Side-chain substitutions in a nanobody against an HTH cro/C1-type protein

The target is an HTH cro/C1-type domain-containing protein from Bacteroidota, possibly a single domain of it.

Target sequence: MKNDKAIKAFGQRVRDLRNSLLLSQEQLANSADIPLSQVGRIERGEVNVTISTIYALSKALNTPIDKLLPLVD

Starting nanobody, numbered sequentially along the chain: QVQLQESGGGLVQPGGSLRLSCAASGSIASYDRVGWYRQAPGKQREPVAISYSGMSPRYAEPVKGRFTISRDNAQNKVYLQMNSLKPEDTAVYYCWLFDLELFEDSWGQGTQVTVSS

All structures and outcomes here are computed predictions, and none comes from an assay.

What happens with Arg58Ser and Phe98His, given that the nanobody's Arg58 in CDR2 rests against target Leu22 and Leu23, while Phe98 in CDR3 grazes target Leu17? The design is inferior by the score to the starting nanobody, which remains the current lead. No reliable binding pose emerges. Serine is probably too short to cover the leucines as arginine's long stem does, though the more polar histidine may share the blame.

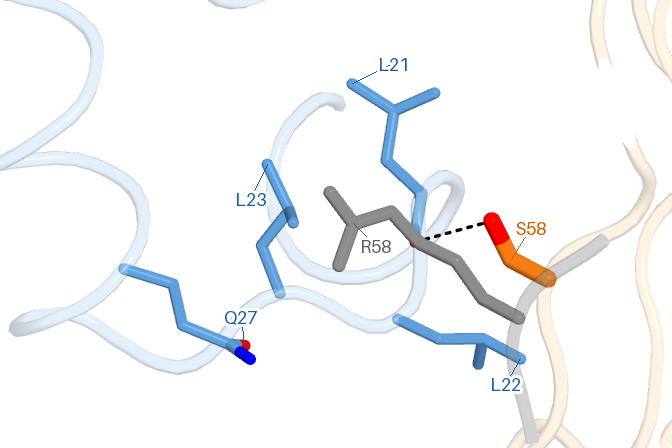
Arg58Ser beside target Leu21, Leu22, Leu23 and Gln27, with the old side chain in gray, the new one in orange and the target's residues in blue. The close-ups each come from a single predicted structure, whose polar contacts are dashed; some don't hold up in repeat predictions, and the text doesn't count them.

How do Glu104Arg and Asp105Glu fare, at CDR3 positions that have no lasting contact with the target? The score is essentially unchanged, and neither is kept. The new side chains also stay clear of the target, which may explain why a charge reversal is tolerated. Elsewhere, the nanobody's Tyr52 gains a hydrogen bond to the backbone of target Leu21, and Phe98 meets target Ser20.

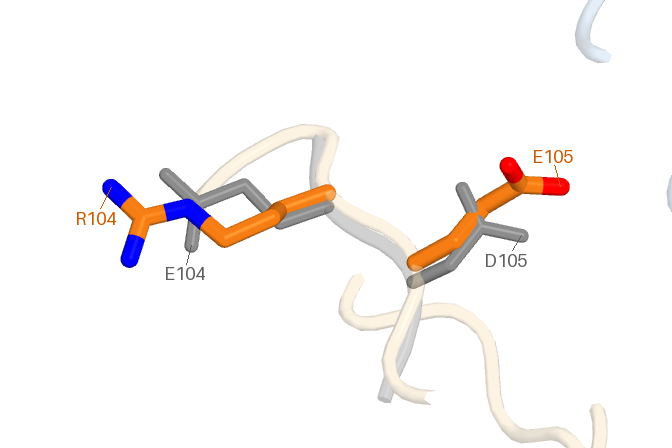
Glu104Arg and Asp105Glu, with no target residue near enough to draw.

Arg33 in CDR1 hydrogen-bonds to target Ser20 and Thr63 and to the backbone of Leu61 and Asn62, and lies against Leu21. Glu101 in CDR3 forms a salt bridge with target Lys67. What follows from Arg33Val with Glu101Tyr? By the score this design is inferior, and the current lead stands. The complex cannot be placed with confidence. Valine's side chain offers no hydrogen bonds and tyrosine no negative charge, so either loss could matter.

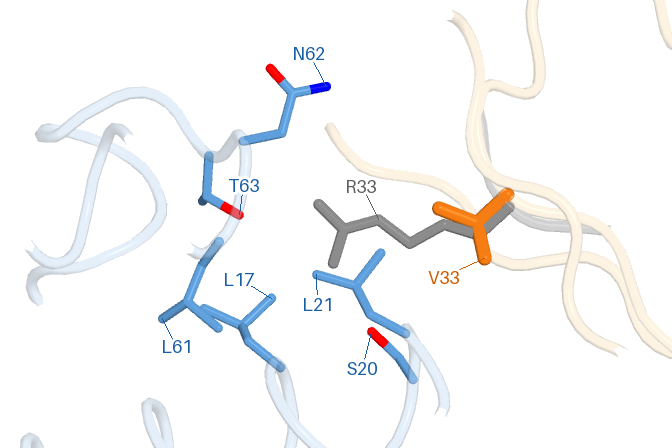
Arg33Val, overlaid on the earlier pose, near target Ser20, Leu21, Leu61, Asn62 and Thr63.

What if Arg33Lys, at that same hydrogen-bonding position, is paired with Phe103Val, where the CDR3 ring packs against target Arg13, Asp16 and Leu17? The pair is inferior by the score and is dropped. Its pose is uncertain. Lysine keeps the charge but lacks arginine's broad array of hydrogen-bond donors, and valine covers less surface than phenylalanine, so both are plausible causes.

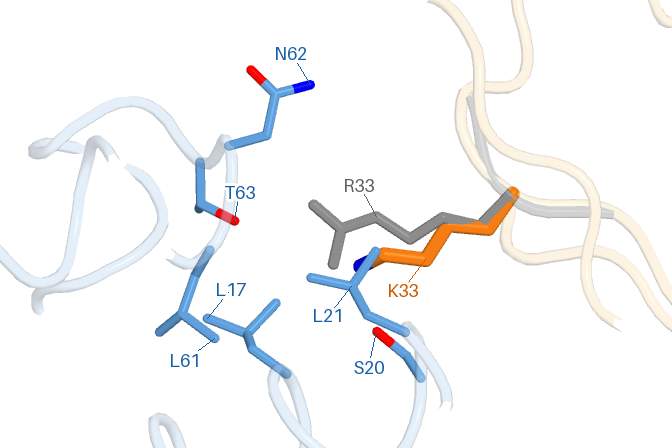
Arg33Lys, overlaid on the earlier pose, near target Ser20, Leu21, Leu61, Asn62 and Thr63.

How does CDR3 respond to Phe98Leu and Leu102Asp, when Phe98 only brushes target Leu17 and Leu102 has no regular partner? The design is superior by the score and becomes the current lead. Leu98 lightly touches target Leu17 and Ser20, while Asp102 makes no stable contact. In CDR2, Tyr52 and Arg58 gain hydrogen bonds to the backbone of target Ser20 and Leu21 respectively, although Arg58 leaves target Leu23. The nanobody may settle more snugly, but neither substitution can be credited alone.

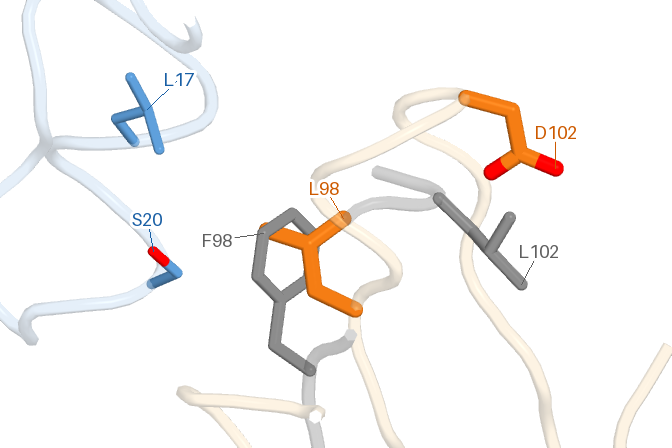
Phe98Leu and Leu102Asp, with target Leu17 and Ser20.

In CDR2, Gly54 has no persistent target contact, while Arg58 bonds to the backbone of target Leu21 and lies against Leu22. What do Gly54Ser and Arg58Lys do? The design is about level with the current lead by the score and is not adopted. Ser54 hydrogen-bonds to target Asn62, and Lys58 packs against target Leu21 without arginine's backbone bond. The gain and the loss may cancel.

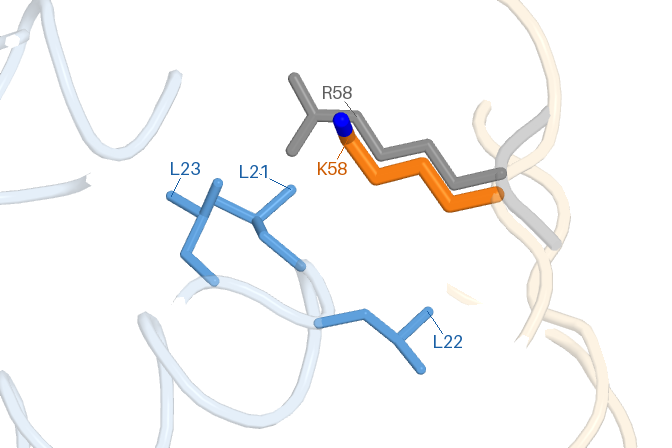
Arg58Lys beside target Leu21, Leu22 and Leu23.

What comes of Arg33Met and Ile50His, when Arg33 bonds around target Ser20 and Leu61 to Thr63, and Ile50 in CDR2 sits against target Ser20 and Leu22? The result is inferior by the score, so both are discarded. The nanobody shifts. Met33 and His50 contact target Leu21, and the backbone of His50 bonds to target Asn62. Framework Tyr37 picks up target Leu21 and Leu22, while Pro47 and Tyr52 lose their hold. These new contacts apparently fail to replace arginine's hydrogen bonds and isoleucine's packing.

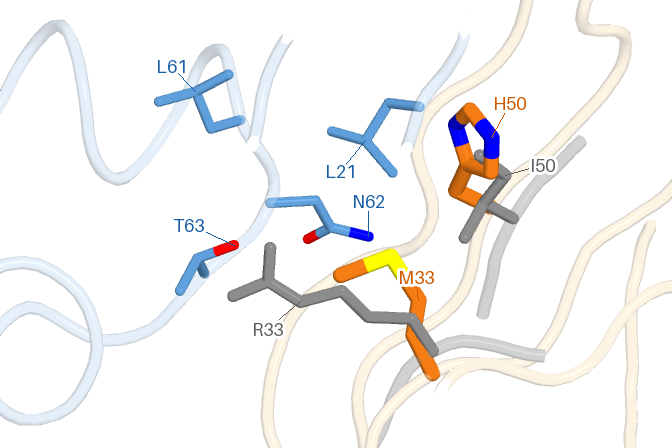
Arg33Met and Ile50His near target Leu21, Leu61, Asn62 and Thr63, with the old nanobody overlaid on the new pose.

Ser30 in CDR1 makes no consistent contact, and Met55 in CDR2 skims target Leu21 and Asn62. How do Ser30Asp and Met55Phe compare? They are inferior by the score to the current lead, which stays. Asp30 remains unengaged, and Phe55 packs against target Asn62. Arg33 and Arg58 add some packing, but Ile50 and Tyr52 lose their contacts with target Ser20. The bulky ring may nudge CDR2 out of place, though the aspartate cannot be ruled out.

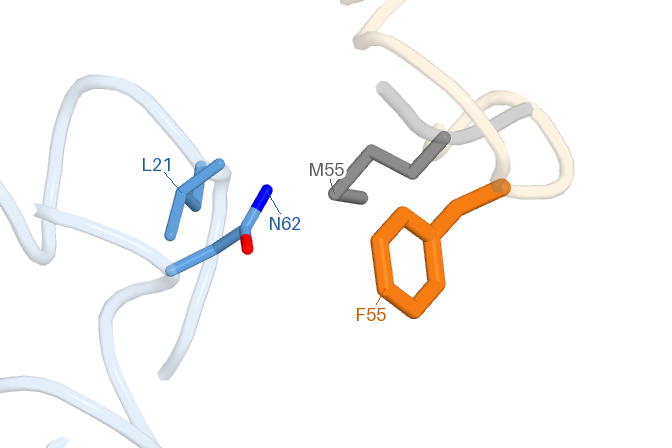
Met55Phe beside target Leu21 and Asn62.

What about Tyr52Phe and Gly54Asp in CDR2, where Tyr52 lies against target Leu21 and bonds to the backbone of Ser20, and Gly54 has no fixed partner? This design is superior by the score, and both substitutions enter the current lead. Phe52 keeps the Leu21 contact without the hydrogen bond, and Asp54 stays off the target. Phe103 moves from target Arg13 and Asp16 to Thr63 and Pro64, Arg33 adds packing against target Ser20, and Glu101 loses its salt bridge. The hydroxyl and the salt bridge thus seem dispensable, and the gain may come from the rearranged packing.

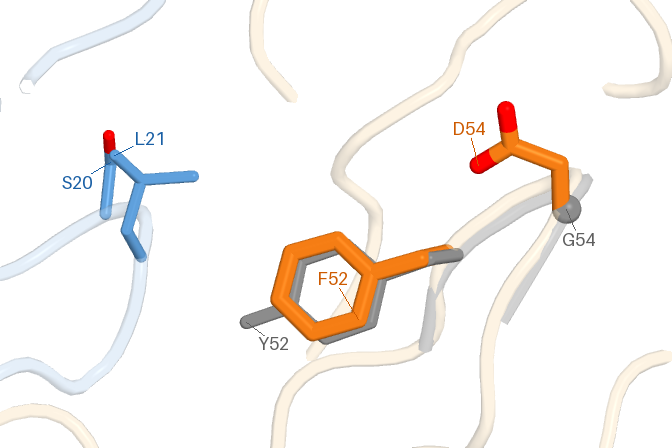
Tyr52Phe and Gly54Asp with target Ser20 and Leu21, the old nanobody overlaid on the new pose.

Arg58 still holds target Leu21 and Leu22, and Phe103 now rests on target Thr63, Pro64 and Lys67. What is the effect of Arg58Lys with Phe103Leu? The design is far inferior by the score and is set aside. Lys58 touches Leu22 but loses the bond to Leu21, and Leu103 contacts target Arg13 and Lys67, abandoning Thr63 and Pro64. Glu101 gains a backbone bond to Lys67, while Ile50 loses target Ser20. Since Lys58 was tolerated earlier, the missing ring is the likelier cause, although that design also carried Ser54.

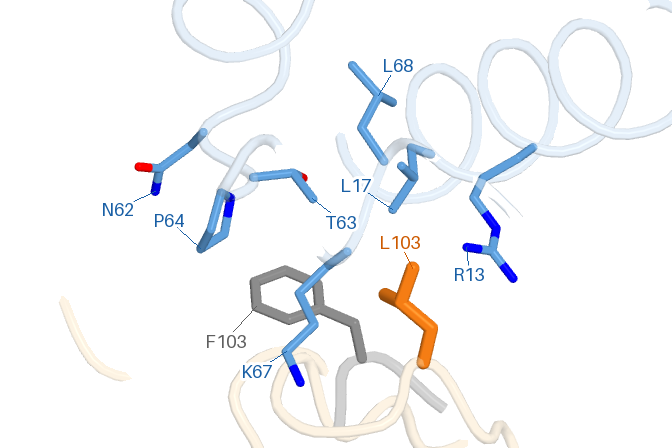
Phe103Leu among target Arg13, Leu17, Thr63, Pro64 and Lys67.

How do Arg33His and Leu98Asn fare, when Arg33 bonds to target Ser20 and the Leu61 backbone and packs against Ser20 and Leu21, and Leu98 just reaches Ser20? By the score they are far inferior, and the current lead is retained. No dependable pose is found. Histidine probably cannot span arginine's partners, and asparagine puts a polar group where a hydrophobic one may fit better.

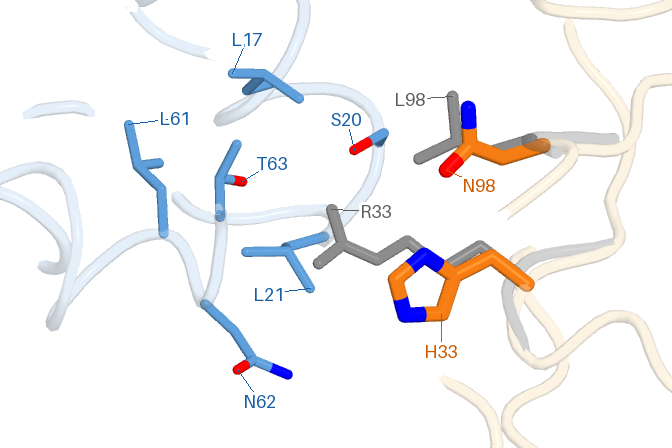
Arg33His and Leu98Asn, overlaid on the earlier pose, near target Leu17, Ser20, Leu21 and Leu61.

What results from Arg33Ile and Phe103Asn, which replace the arginine at target Ser20, Leu21 and Leu61 and the ring at target Thr63, Pro64 and Lys67? The design is inferior by a wide margin in the score and is not kept. Its placement is unresolved. Isoleucine's side chain cannot hydrogen-bond and asparagine offers little nonpolar surface, so both sites probably lose their matching chemistry.

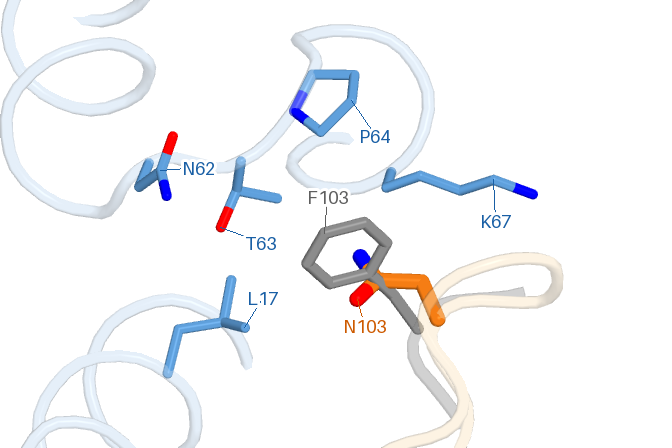
Phe103Asn, overlaid on the earlier pose, near target Leu17, Thr63, Pro64 and Lys67.

With those same contacts at stake, what do Arg33Gln and Phe103Tyr do? The score shows this pair to be far inferior, leaving the current lead in place. The prediction settles on no convincing pose. Tyrosine preserves the ring, so suspicion falls on the shorter, uncharged glutamine, but the added hydroxyl could also interfere.

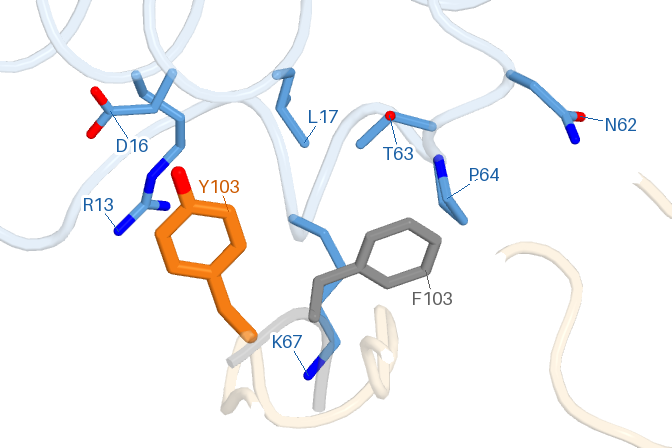
Phe103Tyr among target Arg13, Asp16, Leu17, Thr63, Pro64 and Lys67.

Tyr59 in CDR2 makes glancing contact with target Leu22, while Arg33 engages target Ser20, Leu21 and Leu61. What happens with Arg33Asn and Tyr59Arg? This design is far inferior by the score, and neither substitution carries forward. It yields no trustworthy pose. Asparagine can donate hydrogen bonds but is probably too short to reach these partners, and the contribution of Arg59 is unknown.

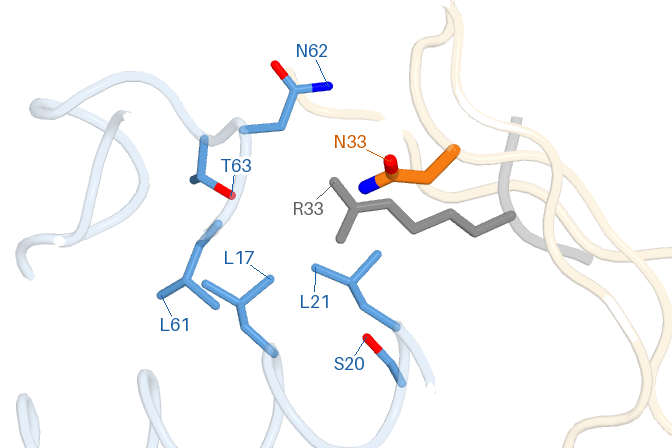
Arg33Asn near target Ser20, Leu21, Leu61, Asn62 and Thr63.

What do Met55Ile and Ser56Ala bring, at CDR2 positions with no sustained target contact in the current lead? The design is superior by the score and takes over as the current lead. Neither new residue engages the target, so contacts do not explain the gain. An effect on the loop's shape is possible.

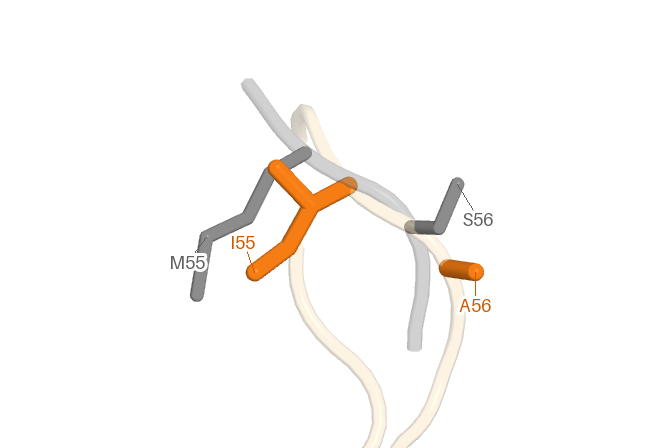
Met55Ile and Ser56Ala, with no target residue near enough to draw.

Arg33 bonds to target Ser20 and lies against Ser20 and Leu21, while Ile50 packs against target Ser20 and Leu22. How do Arg33Lys and Ile50Tyr compare? By the score the design is far inferior, and both are rejected. No credible pose forms. Positive charge alone again appears insufficient at position 33, though the larger tyrosine may also crowd the interface.

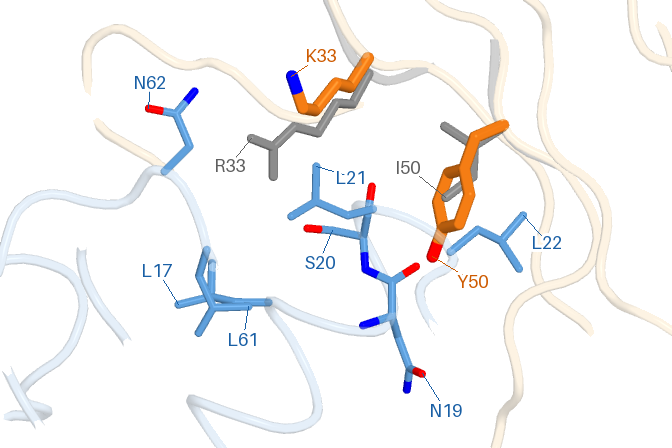
Arg33Lys and Ile50Tyr, overlaid on the earlier pose, near target Asn19, Ser20, Leu21 and Leu22.

The best design overall carries Tyr52Phe, Gly54Asp, Met55Ile, Ser56Ala, Phe98Leu and Leu102Asp. It is far superior by the score to the start, and its interface is predicted with moderate confidence.

Final sequence: QVQLQESGGGLVQPGGSLRLSCAASGSIASYDRVGWYRQAPGKQREPVAISFSDIAPRYAEPVKGRFTISRDNAQNKVYLQMNSLKPEDTAVYYCWLLDLEDFEDSWGQGTQVTVSS

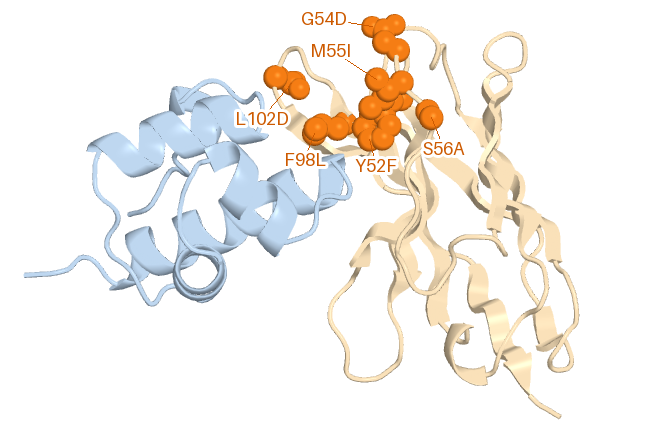
The whole final complex, with the target in pale blue, the nanobody in pale orange and side chains that differ from the start as orange spheres.

The predictions favor a binder that grips target Ser20, Leu21 and Leu22, where a helix ends and a loop begins. On the nanobody, they favor arginine at 33 to bond with Ser20 and arginine at 58 to reach the Leu21 backbone, although lysine at 58 is tolerated in one pairing. Hydrophobic Pro47, Ile50, Phe52 and Trp96 pack around this stretch, while framework Tyr37 and Gln44 hydrogen-bond to the target's Ser20 backbone and Arg15 respectively. Phenylalanine at 103 covers a second patch at target Leu17, Thr63, Pro64 and Lys67.

The predictions disfavor replacing Arg33, Ile50 or Phe103, shortening position 58 to serine, making position 98 polar and placing a bulky ring at 55. Each of these appears only alongside another substitution, so individual blame remains an inference. The room for predicted improvement lies around that core, in compact nonpolar residues at 55, 56 and 98, a ring without a hydroxyl at 52, and aspartates at the non-contacting positions 54 and 102.